Side-chain swaps in an antibody Fv modelled against UPF0235 protein KKY_3248

The starting design is an antibody Fv whose heavy chain (HC) and light chain (LC) sit across neighbouring patches of UPF0235 protein KKY_3248, from Devosiaceae. All structures and outcomes here are computed, and none comes from an assay. Numbering runs sequentially along each chain.

Target sequence: MTGPTFYTLLADGARVGLRVTPNADANRIEGARIRADGACLLAVRVCAPPDKGAANTAVIALLAKALSLPKSALTLASGQTSRTKVILVRGEPGPLFSALESLAAR

Starting design: VH: EVQLVQSGAEVKKPGESLKISCKGSGYTVTNNYIGWVRQMPGKGLEWMGFIDLDNSYTNYAPSFQGQVTISADKSISTAYLQWSSLKASDTAMYYCARVGGFSEDDKGFSWGQGTLVTVSS VL: DIQMTQSPSSLSASVGDRVTITCRASQSINKFLAWYQQKPGKAPKLLIYAANRLLSGVPSRFSGSGSGTDFTLTISSLQPEDFATYYCQQLYSYPRTFGQGTKVEIK

This is the structural model for those sequences.
């Protein structure tokens, strides 16, 4: 692992930090971004409006598809009303690491 | 410092039930997963599965699925390995260990001392 | 399941020798590999995590290398206390399989 990363591996999954842009022109994962404070987040754009539920649902669907996991494996852990969100992902850490690293490079 | 203390050696007959324990003590910073490992006499290490002490999520190696039950009591930081009906082939040393290996903070550096289970007629 | 194959199964070496033990995974496990030392009658002890990270307190004569499918544990100058059986374990996916072990005997 080189450089900061937007996720933490767990024995049963990963914690994934996101920076979400709602009301975008497309649903898209745009790779890892480092904020001025040094935090590393996965940049994600969704067409859905920023209001409760709509953007969160779109983000979970987009991330689940990108990781090839069912939506039920993903849970919004924090950031219900924030553009900075944390998603808990259940799964095998090795395959998750590989998939998450491929998302970082976008 | 994290220590894992296992219950004492057991001598059993085929068909009997058994539940052995692995209790964590000392400071726990980042790692709340306990794995179970079998070592048959004179043989290597076999990974059996693990449990997340926080939410009781379990995972079993296929050869142990349905053969044992892994469980926990979070309130006393204890994981368990249980058989409903022992066989002679269950004779082995059983270790518990912290599951990790991703970073120094979550590495599996703490193993229990082992519980010898002997099953004979 | 990912199969982990260690080589050799056993070896004899003299104090001071460089010892190399290899571990091969049946598919890529990236760097998700640990090495353990087990002495007779004792629980295993972690030596190396993440393929090449030496645990604090482990002597610097131990080192690990590799990624993907091929991994190596090296003891640069074998000491009498290094008589033990060594295991690799993959932590990439479930089940977290061990290699079959390598017994190191001091001549």
């Amino acid at each position: 692992m080189t450089g900061p990363t937007f996720y933490t591996l767990l024995a049963d999954g990963a914690r994934v930090g996101l920076r979400v842009t709602p009301n975008a022109d497309a649903n898209r994962i745009e790779g890892a971004r480092i904020r001025a404070d040094g935090a590393c987040l996965l940049a994600v754009r969704v067409c859905a409006p920023p209001d409760k539920g709509a953007a969160n649902t779109a983000v979970i669907a987009l991330l689940a598809k990108a990781l090839s996991l069912p939506k039920s494996a993903l849970t919004l852990a924090s950031g219900q009303t924030s553009r900075t969100k944390v998603i808990l992902v259940r799964g095998e850490p090795g395959p998750l690491f590989s998939a998450l690293e491929s998302l970082a490079a976008r | 410092e994290v220590q894992l203390v296992q219950s004492g050696a057991e001598v059993k007959k085929p068909g009997e039930s058994l539940k052995i324990s692995c209790k964590g003590s000392g400071y726990t910073v980042t790692n709340n997963y306990i794995g179970w490992v079998r070592q048959m006499p004179g043989k290597g290490l076999e990974w059996m599965g693990f449990i997340d002490l926080d939410n009781s999520y379990t995972n079993y190696a296929p050869s142990f699925q349905g053969q044992v039950t892994i469980s926990a009591d979070k309130s006393i930081s204890t994981a368990y390995l249980q058989w409903s009906s022992l066989k002679a082939s269950d004779t082995a040393m059983y270790y518990c260990a912290r599951v990790g290996g991703f970073s120094e903070d979550d590495k599996g550096f703490s193993w229990g001392q082992g519980t010898l289970v002997t099953v004979s007629s | 399941d990912i199969q982990m194959t260690q080589s050799p199964s056993s070896l004899s070496a003299s104090v001071g020798d460089r010892v190399t033990i290899t571990c091969r995974a049946s598919q890529s496990i990236n760097k998700f590999l640990a090495w353990y030392q087990q002495k007779p009658g004792k629980a295993p002890k972690l030596l190396i995590y993440a393929a090449n990270r030496l645990l604090s307190g482990v002597p610097s004569r131990f080192s690990g290398s590799g990624s993907g499918t091929d991994f190596t544990l090296t003891i640069s100058s074998l000491q009498p206390e290094d008589f033990a059986t060594y295991y690799c374990q993959q932590l990439y996916s479930y089940p977290r399989t061990f290699g079959q072990g390598t017994k190191v005997e001091i001549k």

At the target's A11–D12 loop, HC Y33 hydrogen-bonds to D12, HC Y57 lies against D12 and nearby R90, and LC Y94 and R96 hydrogen-bond to the A11 backbone. At the target helix beginning at P93, LC Y92 makes a backbone hydrogen bond with G94, while LC F32 covers G94, F97 and the strand residue L9.

Step 1. The swaps are N to D at HC position 55, G to V at HC position 101 and Y to S at LC position 94. Neither HC residue has a steady contact, while LC Y94 bonds to target A11 and rests on E92 and P93. The variant scores above the start and becomes the best design so far. HC D55 forms a salt bridge with target R90, despite lying near acidic D12. HC V101 packs against target L9, L10, A11 and P93, and LC S94 hydrogen-bonds to E92. Added nonpolar contact and polar pairing could both contribute.

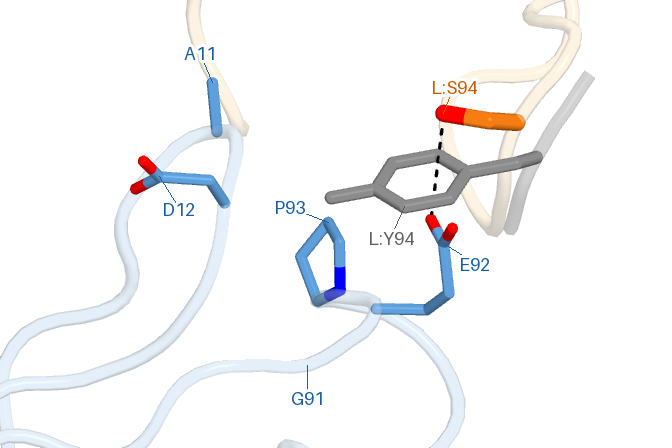
Y to S at LC position 94 near target A11, D12, E92 and P93, with the old side chain gray, the new one orange and target residues blue. These views use one predicted model apiece and draw its polar contacts as dashes; the text follows the consensus of the predictions, so the two can differ.

Step 2. G to N at HC position 108 changes a CDR-H3 residue with no lasting target contact. The swap is predicted to be neutral and is not kept. The asparagine also stays clear of the target, which probably explains the result.

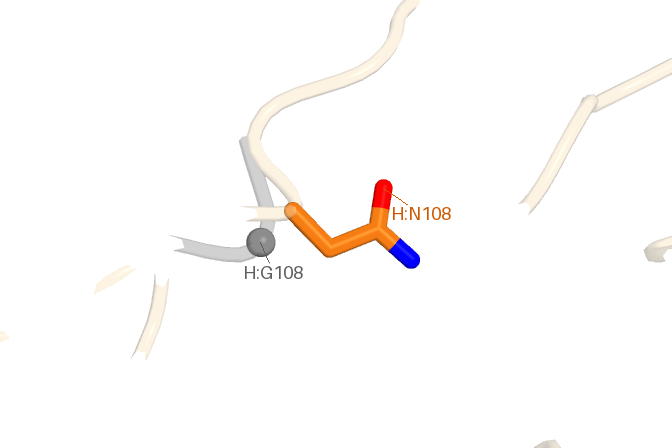
G to N at HC position 108, with no target residue close enough to draw.

Step 3. S to R at LC position 94 replaces the serine that hydrogen-bonds to target E92. The variant scores far below the best design so far and is dropped. No reliable pose emerges. Although arginine could pair with glutamate, a long, positive side chain may fit poorly so near LC R96.

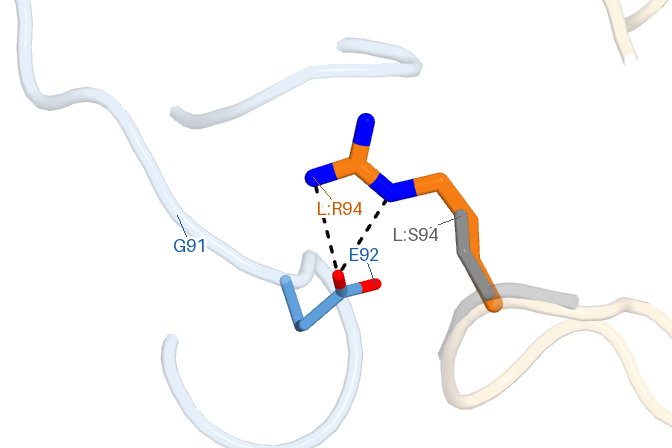
S to R at LC position 94, with target G91 and E92.

Step 4. The swaps are D to S at HC position 54, S to M at HC position 103 and N to L at LC position 30. Of the old residues, only LC N30 makes steady contact, against target F97. The variant is more likely to bind, by the model, and is carried forward. LC L30 meets the same ring, HC M103 grazes target L9, and HC S54 remains free. Leucine plausibly suits an aromatic neighbour, and losing an acid may suit this acidic site, but the effects are not separated.

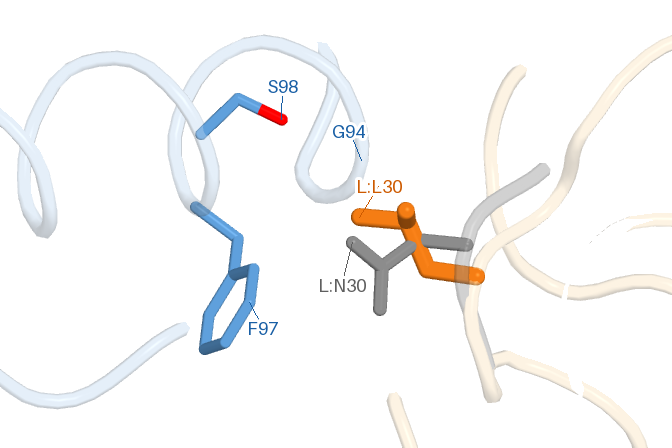
N to L at LC position 30, with target G94, F97 and S98.

Step 5. N to D at HC position 59 alters a residue that only brushes target E92. The swap is predicted to be deleterious and is discarded. It brings a negative charge close to E92, so repulsion is the likely cost.

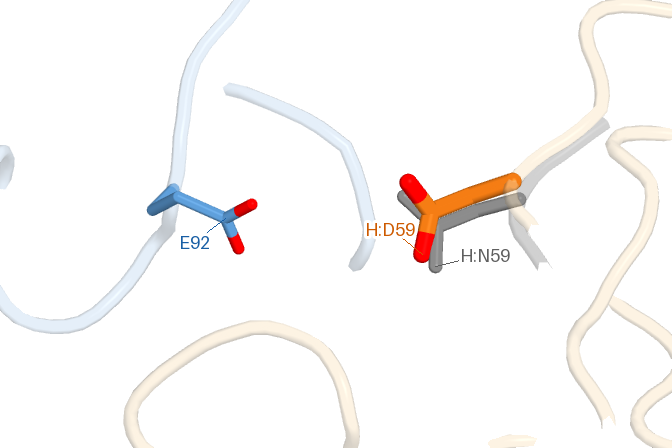
N to D at HC position 59, with target E92.

Step 6. R to V at LC position 96 replaces an arginine that now bonds to the target's A11 backbone, forms a salt bridge with E92 and lies against P93. Predicted binding falls sharply, and the arginine stays. The model cannot place the variant with confidence. Valine presumably lacks the reach and polar groups to link these patches.

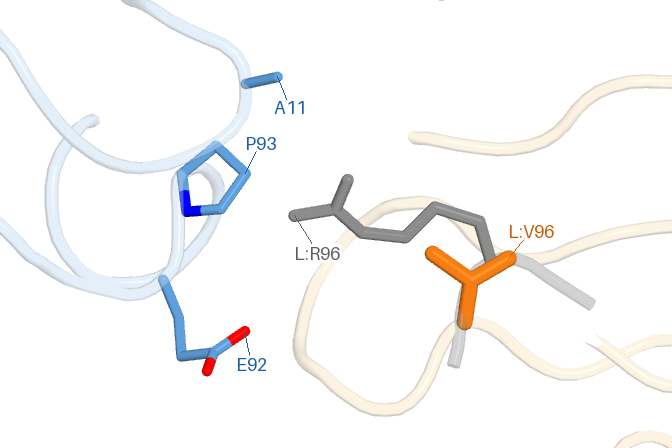
R to V at LC position 96, with target A11, E92 and P93.

Step 7. The swaps are Y to W at HC position 33, Y to N at HC position 57 and L to F at LC position 30. HC Y33 covers target L10 to D12 and hydrogen-bonds to D12, HC Y57 rests on D12 and R90, and LC L30 meets F97. The combination scores far below the best design so far and is set aside. HC W33 loses the hydrogen bond, HC N57 scarcely reaches target R90, and LC F30 still meets F97. A looser hold around D12 may outweigh a new bond from LC Y92 to target S98.

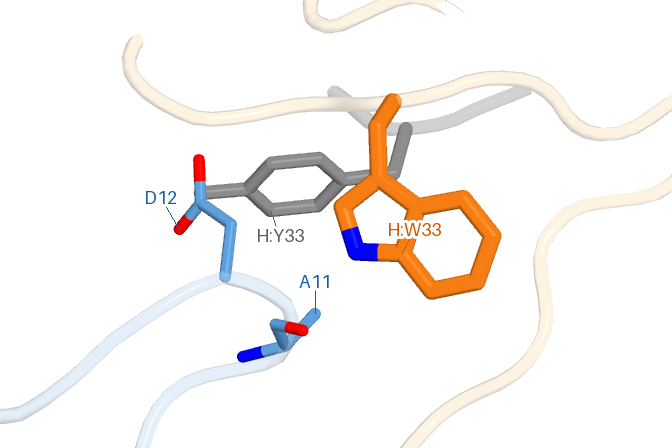
Y to W at HC position 33, with target A11 and D12 and the old binder laid onto the new pose.

Step 8. S to T at LC position 93 changes a residue lying against target E92. The score is essentially level, and serine is retained. Threonine adds a hydrogen bond to E92, and HC D52 gains a salt bridge with target R90. Why these bring no benefit is unclear.

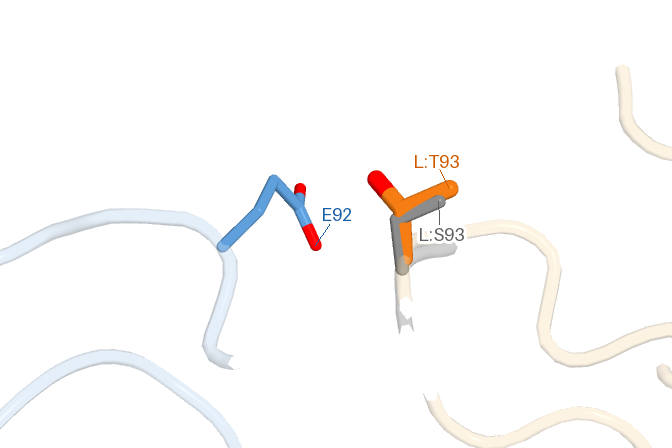
S to T at LC position 93, with target E92.

Step 9. The swaps are Y to F at HC position 57, L to I at LC position 30 and Y to L at LC position 92. The old residues contact, respectively, target D12 and R90, F97, and G94 and P95. The variant is much less likely to bind, by the model, and is dropped. With no dependable pose, the cause is uncertain, though losing the LC Y92 ring from the target helix is a candidate.

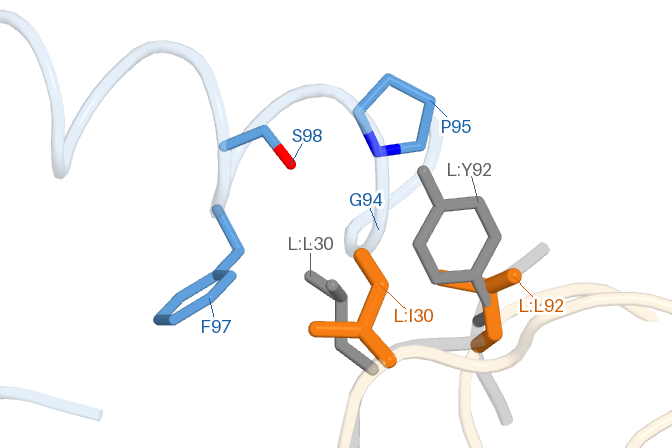
Y to L at LC position 92 and L to I at LC position 30, with target G94, P95, F97 and S98.

Step 10. N to A at HC position 59 removes the amide that skims target E92. The swap is predicted to be neutral and is not adopted. Alanine makes no steady contact, and around target D12, HC Y33 loses its hold while HC D52 gains contact. The asparagine appears dispensable, which supports charge as the problem in step 5.

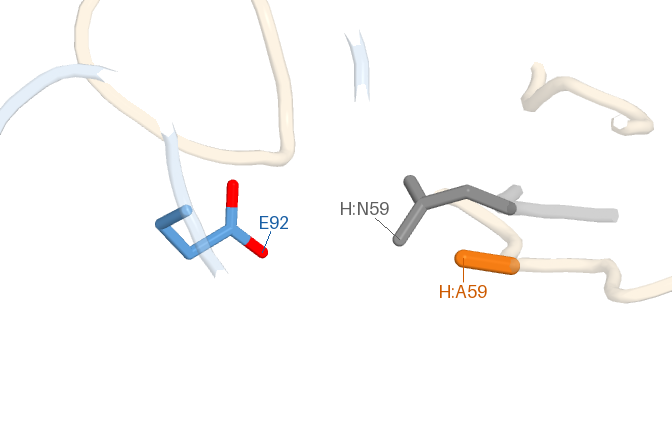
N to A at HC position 59, with target E92.

Step 11. D to N at HC position 52 changes an aspartate lying close to target D12. The swap is predicted to be beneficial and gives a new best design so far. HC N52 hydrogen-bonds to D12, although HC Y33 and F50 lose some packing on the loop. A similarly sized amide probably helps by replacing repulsion with a hydrogen bond.

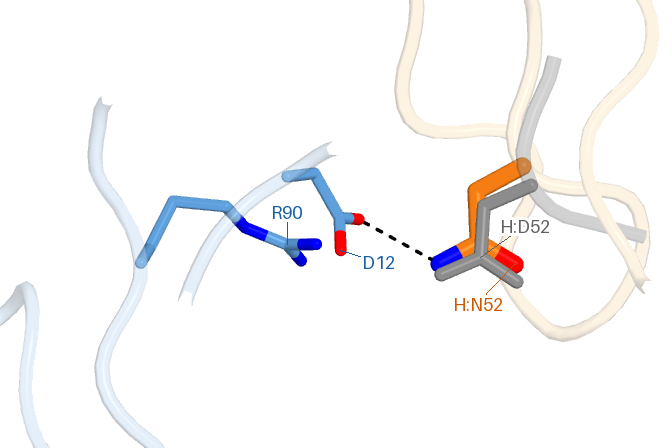
D to N at HC position 52, with target D12 and R90.

Step 12. The swaps, all in HC, are N to D at position 52, V to G at position 101 and M to Y at position 103. The old residues respectively bond to target D12, cover L9 and L10, and rest on M1. The variant scores far below the best design so far and is discarded. HC D52 again faces a like charge and HC G101 makes no steady contact. These losses seem to outweigh the packing of HC Y103 against target L9 and F97.

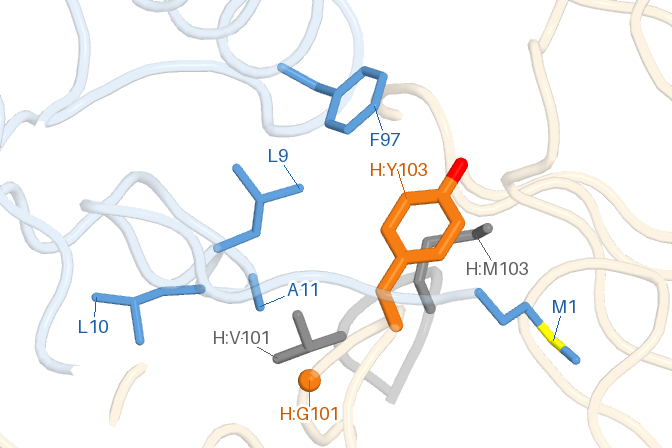
M to Y at HC position 103 and V to G at HC position 101, with target M1, L9, L10, A11 and F97.

Step 13. The swaps are Y to I at HC position 57, M to L at HC position 103 and R to F at LC position 96. The old residues contact, respectively, target D12 and R90, M1, and A11, E92 and P93. The set is predicted to be strongly deleterious and is not kept. The pose shifts, both new HC residues lose touch, and LC F96 only grazes target A11. Losing the arginine probably contributes, given step 6.

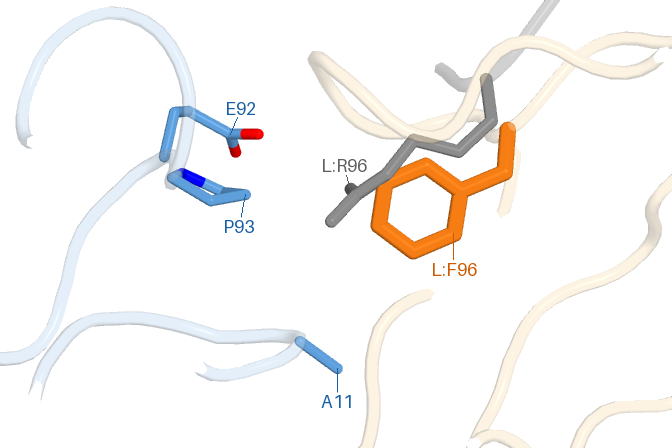
R to F at LC position 96, with target A11, E92 and P93.

Step 14. The swaps, all in LC, are Y to V at position 92, S to N at position 93 and R to F at position 96. Y92 holds target G94 and P95, S93 rests on E92, and R96 links A11, E92 and P93. The variant is far less likely to bind, by the model, and is dropped. LC V92 keeps the backbone bond but misses target P95, LC N93 still meets E92, and LC F96 retains only P93. Reduced helix coverage and lost polar contacts may both matter.

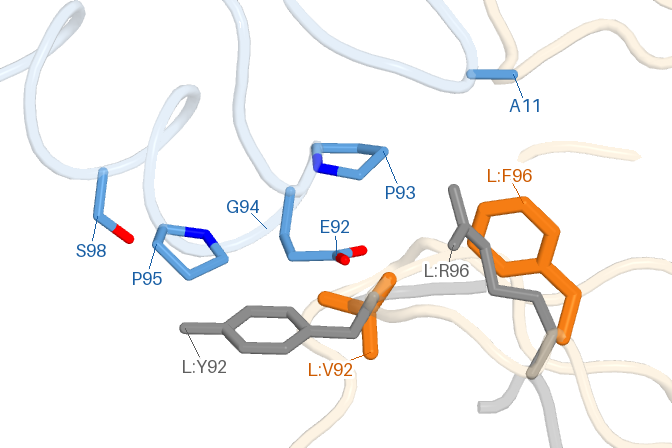
Y to V at LC position 92 and R to F at LC position 96, with target A11, E92, P93, G94, P95 and S98.

Step 15. The swaps are F to T at HC position 102, F to H at HC position 109 and L to Y at LC position 91. HC F102 brushes target M1, HC F109 has no steady contact, and LC L91 brushes P93. The score is about unchanged, and the swaps are not adopted. The new residues are similarly peripheral. LC R96 loses its target contacts, however, so the contacts do not explain the level result.

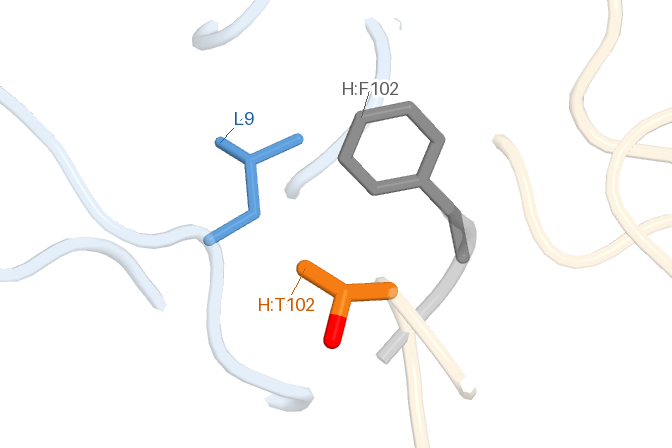
F to T at HC position 102, with target L9 and the old binder laid onto the new pose.

The best design overall comes from step 11 and also carries the swaps of steps 1 and 4. It scores far above the start, with a confidently predicted interface.

Final design: VH: EVQLVQSGAEVKKPGESLKISCKGSGYTVTNNYIGWVRQMPGKGLEWMGFINLSDSYTNYAPSFQGQVTISADKSISTAYLQWSSLKASDTAMYYCARVGVFMEDDKGFSWGQGTLVTVSS VL: DIQMTQSPSSLSASVGDRVTITCRASQSILKFLAWYQQKPGKAPKLLIYAANRLLSGVPSRFSGSGSGTDFTLTISSLQPEDFATYYCQQLYSSPRTFGQGTKVEIK

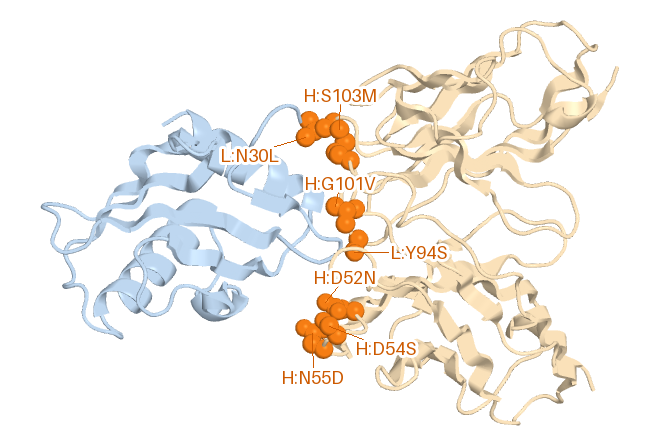
The final complex, with the target pale blue, the binder pale orange and side chains that differ from the start as orange spheres.

Around target D12 and R90, the predictions favor a neutral hydrogen-bond donor at HC 52, tyrosines at HC 33 and 57, and an aspartate at HC 55 that reaches R90. At target E92 they favor a small hydroxyl at LC 94 and arginine at LC 96, whose every replacement comes with a large predicted loss, although step 15 leaves its exact role uncertain. Over target L9, L10 and the helix, they favor nonpolar side chains at HC 101 and LC 30 and rings at LC 32 and 92. Support for HC 33, 55, 57 and 101 and LC 30 and 92 comes only from combined swaps, and LC 32 is never varied. The predictions argue against acids at HC 52 and 59, arginine at LC 94, and nonpolar replacements at LC 96.